How can a small helical protein grip a surface that mixes greasy side chains with charged ones? The site here, on a bacterial DUF86 domain-containing protein, has helices bearing alanine, glycine, methionine, leucine and isoleucine, interspersed with acidic, basic and polar groups. The binder is a 69-residue minibinder that meets it with two helices. Every structure and binding effect described here is predicted by computation, not measured.

Target: MDRDRAYIFDITEAARLALSYVDDLTLKDFLLDTRCQDAVIRRIEVNGEAARRVSSQTRELHPEIPWAAMIGMRNLMIHDYDDVDMDIVWDTVHRDLPELLALLDPLAPESKG

Starting binder: MEEEEEEEKEEIEMIIRELLEELDRLNERFDELGENPDGDPKEKKEIGKQMMKLFFNYLALRKLMRKLQ

Structure prediction before any mutation:
């Protein structure tokens, strides 16, 4: 379905933006930069909302993609929880998003044969 | 031995799949509570804490998998 492709593009783009926001930072820099934290959190929310909108049929076809983790991370960001540890946000961006992008690459509109 | 390391990787992958399945169930419950204004706020907070704990465990297992590669 063409809508799933658009959502997958949104997932990918949000992940790329979040990575770009922290590209030259250390963890200490990130923990002190509330503007960057807010920007990254917004990208994670967009990432997880797009993942939530991908059809279950498409998600079942690609079980290697951690759909539940993206949706769960978004849920943690948007609800009134006392504290989301910025260490979790940092680990998500630095360790999980590059792997997510690699997993999403084969879902480009045209596969190479 | 390489056999032990490969078996360890398979076990960790299985645990990761189980964690993601549980997180999927928590995601659904969390959405249900968020859509219902009469939803129990204590249950909503408890589900959020469980989701955070599962997410931390997922990240730790992913890190361990990277070391085994």
């Amino acid at each position: 379905m063409d809508r799933d492709r658009a959502y997958i593009f949104d997932i990918t783009e949000a992940a790329r933006l979040a990575l770009s926001y922290v590209d030259d930072l250390t963890l200490k820099d990130f923990l002190l930069d509330t503007r960057c934290q807010d920007a990254v959190i917004r990208r994670i929310e967009v990432n997880g909302e797009a993942a939530r909108r991908v059809s279950s049929q498409t998600r079942e076809l690609h079980p290697e993609i951690p759909w539940a983790a993206m949706i769960g991370m978004r849920n943690l960001m948007i609800h009134d929880y006392d504290d989301v540890d910025m260490d979790i946000v940092w680990d998500t961006v630095h360790r999980d998003l590059p792997e997510l992008l690699a997993l999403l690459d084969p879902l480009a509109p045209e596969s190479k044969g | 031995m390489e056999e032990e390391e490969e078996e360890e990787k398979e076990e960790i992958e299985m645990i990761i799949r189980e964690l993601l399945e549980e997180l999927d169930r928590l995601n659904e419950r969390f959405d249900e509570l968020g859509e219902n204004p009469d939803g129990d706020p204590k249950e909503k907070k408890e589900i959020g804490k469980q989701m955070m704990k599962l997410f931390f465990n997922y990240l730790a297992l992913r890190k361990l998998m990277r070391k085994l590669q």

Each step makes several substitutions in the incumbent, the best binder so far, and is judged against it. Changes carry forward only when a variant becomes the incumbent.

What happens with p.Leu20Met, p.Leu23Lys and p.Arg62Glu? Binder Leu20 grazes target Ala68 and Ala69, Leu23 rests on target Ala68, and Arg62 forms a salt bridge with target Glu99. The set is predicted to destabilize the complex severely, and no reliable pose emerges. Plausibly, glutamate repels Glu99 while lysine brings charge onto a nonpolar patch.

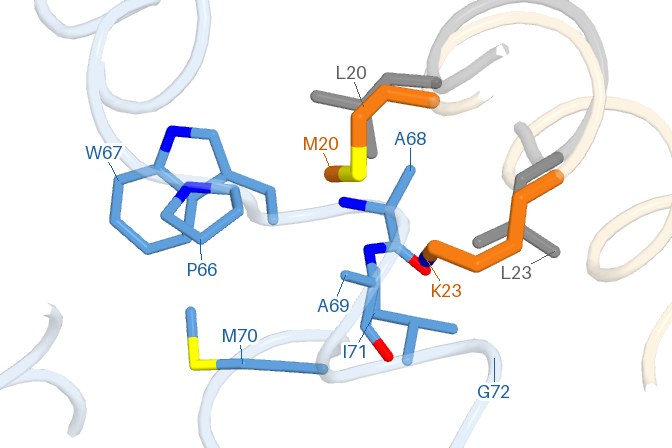
Binder p.Leu23Lys and p.Leu20Met, overlaid on the earlier pose near target Ala68 and Ala69, with old side chains gray, new ones orange and target residues blue. Throughout, dashed lines are the polar contacts of just the one model drawn; only those that persist from model to model count as bonds in the text.

How do p.Leu20Ile, p.Lys44Phe and p.Arg62Leu fare? Binder Leu20 and Arg62 sit as before, while Lys44 lies against target His79, hydrogen-bonds to it and makes a backbone hydrogen bond with target Tyr81. Strong destabilization is predicted, with no dependable placement. Neither phenylalanine nor leucine can reproduce the polar side-chain contacts, which may contribute.

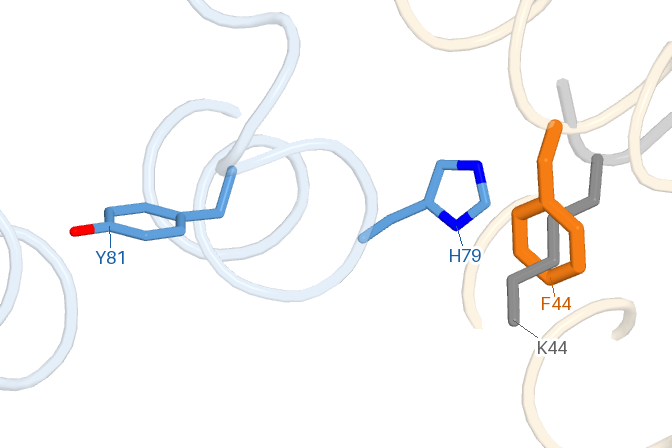
Binder p.Lys44Phe beside target His79 and Tyr81.

What of p.Leu23Ala, p.Asp24Glu and p.Asp31Met? On the binder's first helix, Leu23 covers target Ala68, Asp24 just reaches it, and Asp31 skirts target Arg52, Arg74 and Asn75. The modelled complex is greatly destabilized and its arrangement uncertain. Alanine may leave Ala68 uncovered, and methionine removes a negative charge near the target's arginines.

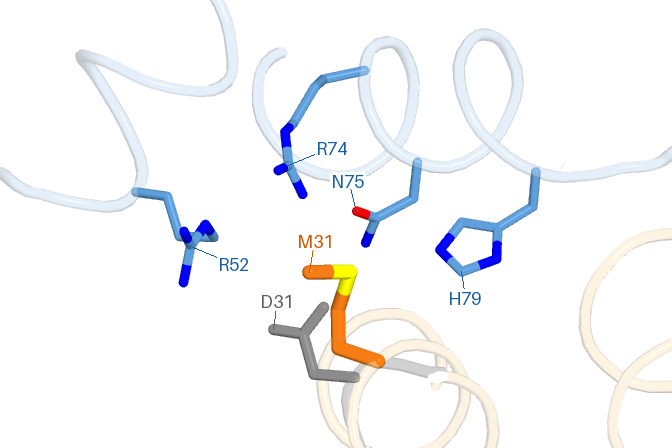
Binder p.Asp31Met, overlaid on the earlier pose near target Arg52, Arg74 and Asn75.

What follows from p.Met51Thr, p.Phe55Val and p.Arg62Lys on the second helix? Binder Met51 lies on target Asn75, Phe55 contacts target Ala69, Met73 and Ile88, and Arg62 pairs with target Glu99. These substitutions are predicted to stabilize the complex greatly, and the variant becomes the incumbent.

Thr51 now sits on target Gly72, Val55 meets target Gly72, Met73 and Leu76, and Lys62 keeps the salt bridge. Binder Met52 also reaches target Asp80. Glycine has no side chain, so compact partners probably let the helices nest closely, though no single substitution can claim the gain.

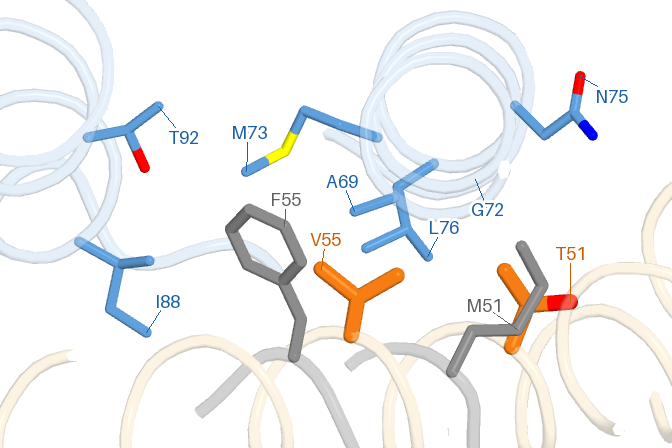
Binder p.Phe55Val and p.Met51Thr around target Gly72, Met73, Asn75 and Leu76.

Where do p.Leu23Pro, p.Phe30Met and p.Tyr58Phe lead? Binder Leu23 touches target Ala68, Phe30 lies across target Asn75 and His79, and Tyr58 covers target Ala69. The prediction is a large loss of stability, without a trustworthy pose. Proline lacks the backbone NH that a helix needs, making it a natural suspect, but the other changes may also matter.

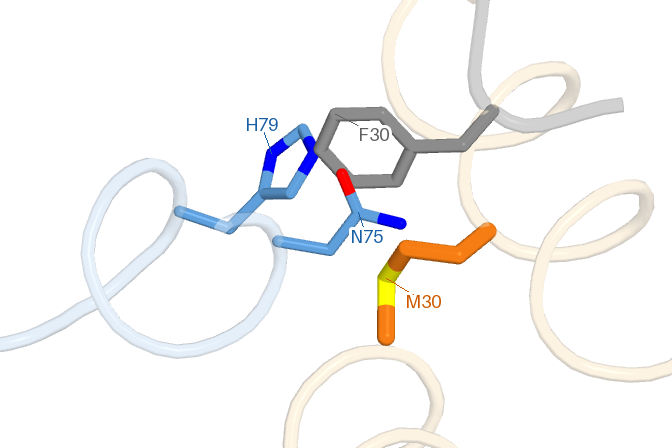
Binder p.Phe30Met next to target Asn75 and His79.

What is the effect of p.Asp31Arg, p.Lys44Gln and p.Leu59Asp? In the incumbent, Asp31 forms a salt bridge with target Arg52, Lys44 only brushes target His79, and Leu59 lightly touches target Met73, Ile88, Thr92 and Asp96. They are predicted to destabilize the complex heavily, leaving its geometry unresolved. Arginine would face another arginine, and the new aspartate would sit among nonpolar groups and near an acid, both likely costs.

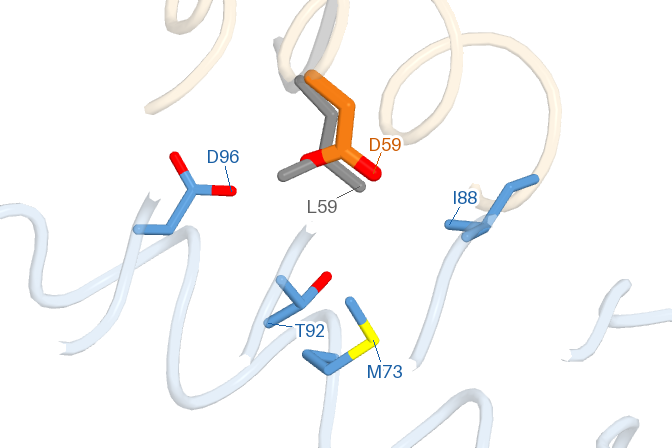
Binder p.Leu59Asp, overlaid on the earlier pose near target Met73, Ile88, Thr92 and Asp96.

How does the complex respond to p.Phe30Gln, p.Thr51Ser and p.Lys62His? Binder Phe30 spans target Asn75 and His79, Thr51 sits on target Gly72, and Lys62 pairs with target Glu99. It is predicted to be much less stable.

Gln30 hydrogen-bonds to target Asn75 but leaves His79, Ser51 has no steady partner, and His62 hydrogen-bonds to target Asp96 and Glu99. Binder Val55 loses target Met73 and Leu76, and Met52 loses target Asp80. New hydrogen bonds apparently cannot repay the lost packing and salt bridge.

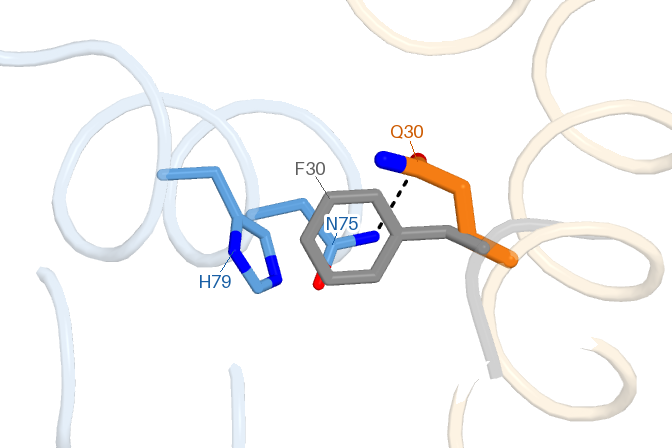
Binder p.Phe30Gln with target Asn75 and His79.

What results from p.Leu20Pro, p.Phe30His and p.Phe56Met? Binder Leu20 now rests on target Ala68 and Ala69, Phe30 on target Asn75 and His79, and Phe56 on target Leu76 and Ile88. Marked destabilization is predicted.

The binder shifts. Pro20 only skims target Ala68, His30 keeps just Asn75, and Met56 just Ile88. Binder Leu23, Lys44 and Leu59 gain contacts, but Val55 leaves target Leu76 and Met52 leaves target Asp80 and Asp83. A distorted helix and reduced cover over Leu76 could both contribute.

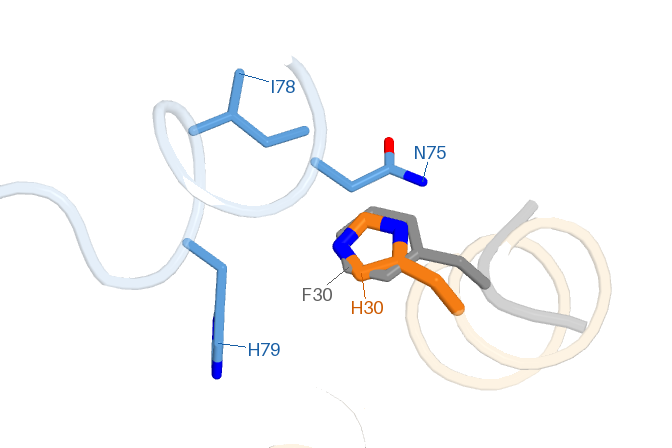
Binder p.Phe30His near target Asn75, Ile78 and His79.

What about p.Leu23Ala, p.Asn27Ser and p.Arg66Ala? Binder Leu23 covers target Ala68. Asn27 touches target Ile71 and hydrogen-bonds to Asn75 and the Ala68 backbone. Arg66 lies along target Arg95, hydrogen-bonds to its backbone and forms salt bridges with target Asp96 and Glu99. The trio is predicted to destabilize the complex sharply, and no clear pose is found. Shortening all three probably removes too much, with serine unlikely to span asparagine's partners.

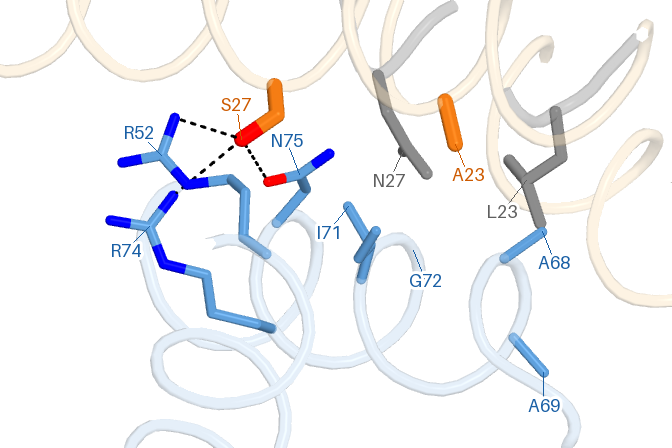
Binder p.Asn27Ser and p.Leu23Ala near target Ala68, Ile71 and Asn75.

What do p.Thr51Val, p.Tyr58Met and p.Arg66Trp do? Binder Thr51 meets target Gly72, Tyr58 meets target Ala69, and Arg66 engages target Arg95, Asp96 and Glu99. Predicted stability falls steeply, and the binder cannot be placed with confidence. Valine resembles threonine in shape but lacks its hydroxyl, methionine lacks a ring, and tryptophan is bulky for this charged edge. The contacts cannot say which matters most.

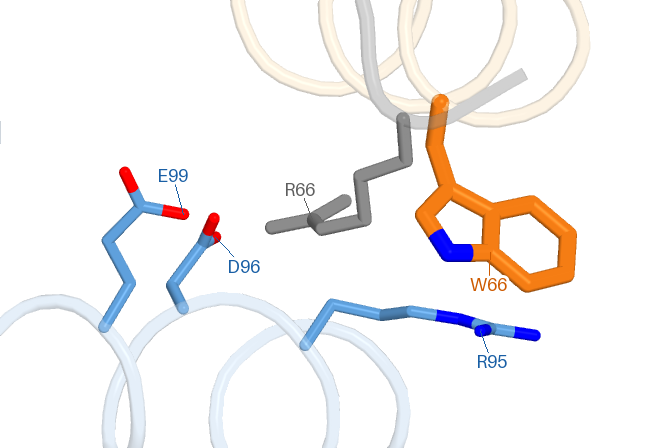
Binder p.Arg66Trp beside target Arg95, Asp96 and Glu99.

How do p.Asp24Ser, p.Met52Lys and p.Arg66Leu compare? Binder Asp24 grazes target Ala68, Met52 lies against target Leu76, Asp80 and Asp83, and Arg66 holds the contacts just described. Predicted stability is essentially unchanged, so the incumbent stays.

Ser24 still grazes target Ala68, Lys52 keeps only Leu76, and Leu66 has no lasting contact. Binder Lys44 gains a backbone hydrogen bond with target His79, while Lys63 approaches the like-charged target Arg95. Arg66's salt bridges thus seem dispensable here, unless other changes offset their loss.

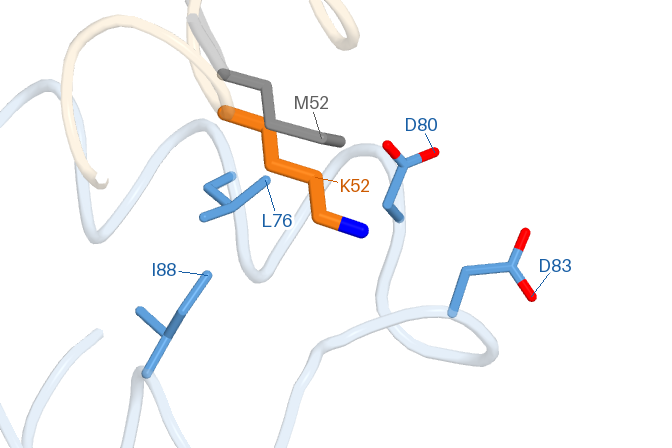
Binder p.Met52Lys among target Leu76, Asp80 and Asp83.

What comes of p.Lys42Ala, p.Met52Lys and p.Phe56Tyr? Binder Lys42 has no steady target partner, Met52 touches target Leu76, Asp80 and Asp83, and Phe56 covers target Leu76 and Ile88. The combination is predicted to stabilize the complex clearly, and it becomes the incumbent.

Ala42 stays out of contact. Lys52 still lies on target Leu76, but now forms salt bridges with Asp80 and Asp83 and hydrogen-bonds to the Asp83 backbone. Tyr56 keeps phenylalanine's packing and hydrogen-bonds to the backbone of target Asp85. Both appear to pair a nonpolar body with a polar tip suited to this acidic loop. The same lysine made no salt bridges in the previous step, so its value probably depends on context.

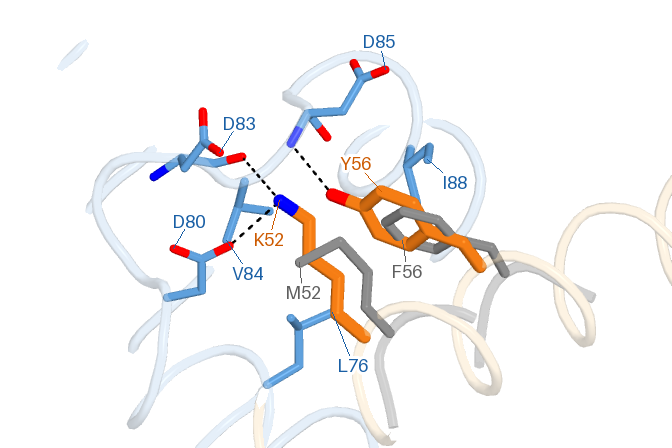
Binder p.Phe56Tyr and p.Met52Lys with target Leu76, Asp80, Asp83, Asp85 and Ile88.

What happens with p.Asn27Asp, p.Tyr56Trp and p.Arg66Gln? Binder Asn27 touches target Ile71 and hydrogen-bonds to Ala68 and Asn75, Tyr56 links target Leu76, Ile88 and Asp85, and Arg66 contacts target Arg95, Asp96 and Glu99. A large destabilization is computed, with no credible pose. Aspartate cannot normally donate a hydrogen bond to a backbone carbonyl, and tryptophan may not fit tyrosine's space.

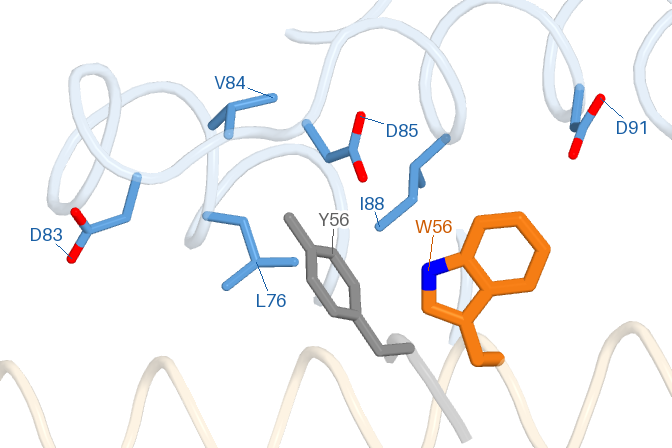
Binder p.Tyr56Trp near target Leu76, Asp85 and Ile88.

How do p.Lys44Met, p.Lys45Glu and p.Leu54Thr fare? Both binder lysines only brush target His79, and Leu54 makes no steady target contact. The complex is predicted to be plainly stabilized, making this variant the incumbent.

Glu45 hydrogen-bonds to target His79, Met44 still brushes it, and Thr54 remains out of contact. Binder Tyr56 gains packing on target Asp85, while Leu20 loses target Ala68 and Leu23 loses a contact with target Gly72. The new hydrogen bond may help, as may removing positive charge near the acidic loop.

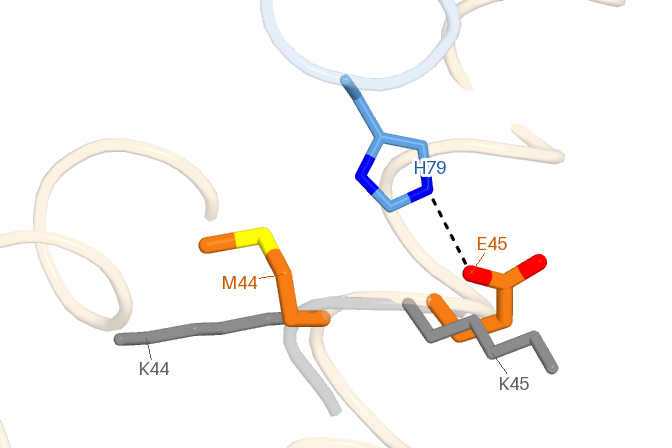
Binder p.Lys45Glu and p.Lys44Met beside target His79.

What follows from p.Leu23Val, p.Gly48Asn and p.Tyr58Leu? Binder Leu23 covers target Ala68, Gly48 barely reaches target His79, and Tyr58 covers target Ala69. They are predicted to destabilize the complex greatly.

Val23 retains target Ala68 and Asn48 presses on His79, but Leu58 scarcely meets Ala69. Binder Thr51 gains target Leu76, whereas Leu20 loses Ala69, Val55 loses Gly72, and Glu45 loses its hydrogen bond. Asparagine may crowd His79 while the target's alanine patch is partly uncovered.

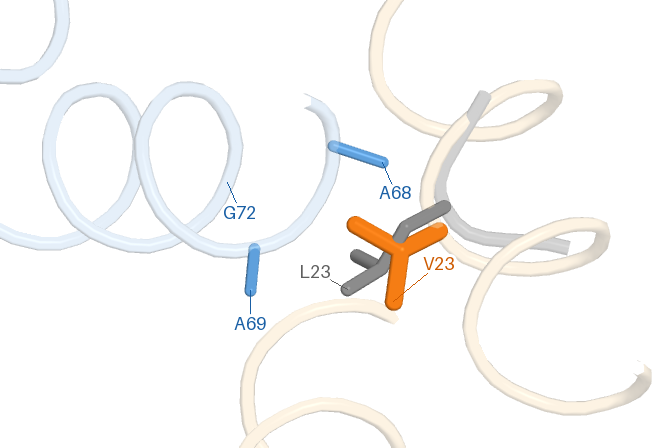
Binder p.Leu23Val near target Ala68, Ala69 and Gly72.

What is the effect of p.Glu5Asn, p.Gly34Ser and p.Lys63Arg? Binder Glu5 and Gly34 have no steady target contacts, and Lys63 forms a salt bridge with target Asp91. No appreciable change in stability is predicted, and the incumbent stands.

Asn5 and Ser34 remain unengaged, and Arg63 keeps the bridge, suggesting that either basic residue serves. Binder Arg66 regains a hydrogen bond to the target Arg95 backbone, while Val55 loses target Met73.

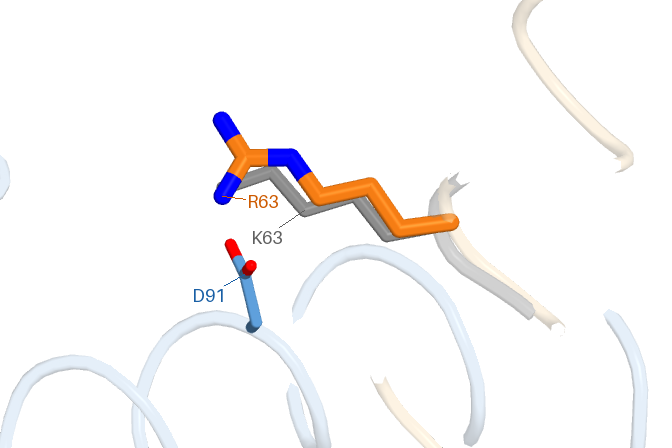
Binder p.Lys63Arg with target Asp91.

The best design therefore carries p.Lys42Ala, p.Lys44Met, p.Lys45Glu, p.Met51Thr, p.Met52Lys, p.Leu54Thr, p.Phe55Val, p.Phe56Tyr and p.Arg62Lys. Its interface is modelled with confidence, and its complex is predicted to be far more stable than the starting one.

Best binder: MEEEEEEEKEEIEMIIRELLEELDRLNERFDELGENPDGDPAEMEEIGKQTKKTVYNYLALKKLMRKLQ

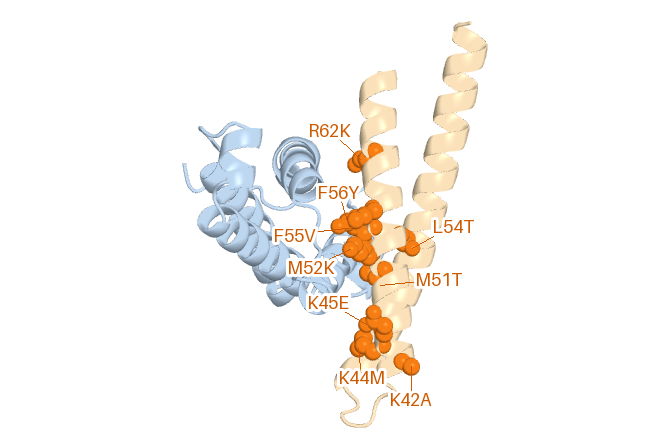
The whole final complex, with the target pale blue, the binder pale orange and side chains that differ from the start as orange spheres.

What, then, does this target want? The predictions favor compact binder residues, Thr51 and Val55, over target Gly72, with Val55 and Leu59 covering target Met73. Binder Leu20, Leu23 and Tyr58 cover the target's alanine patch, Phe30 lies across target Asn75 and His79, and Asn27 supplies an amide for target Asn75 and the Ala68 backbone. Binder Lys52 and Tyr56 cross target Leu76 to offer polar tips to the acidic loop.

Around the rim, the predictions favor complementary partners: binder Asp31 for target Arg52, Glu45 for target His79, Lys62 for target Glu99, and lysine or arginine at binder position 63 for target Asp91. Binder Arg66 reaches target Asp96 and Glu99 but appears replaceable in at least one setting.

They disfavor prolines in the first helix, charge reversals at binder positions 31 and 62, charge at 23 or 59, and reduced cover at 23, 30 or 58. Because every step combines substitutions, these preferences are inferences from groups of changes.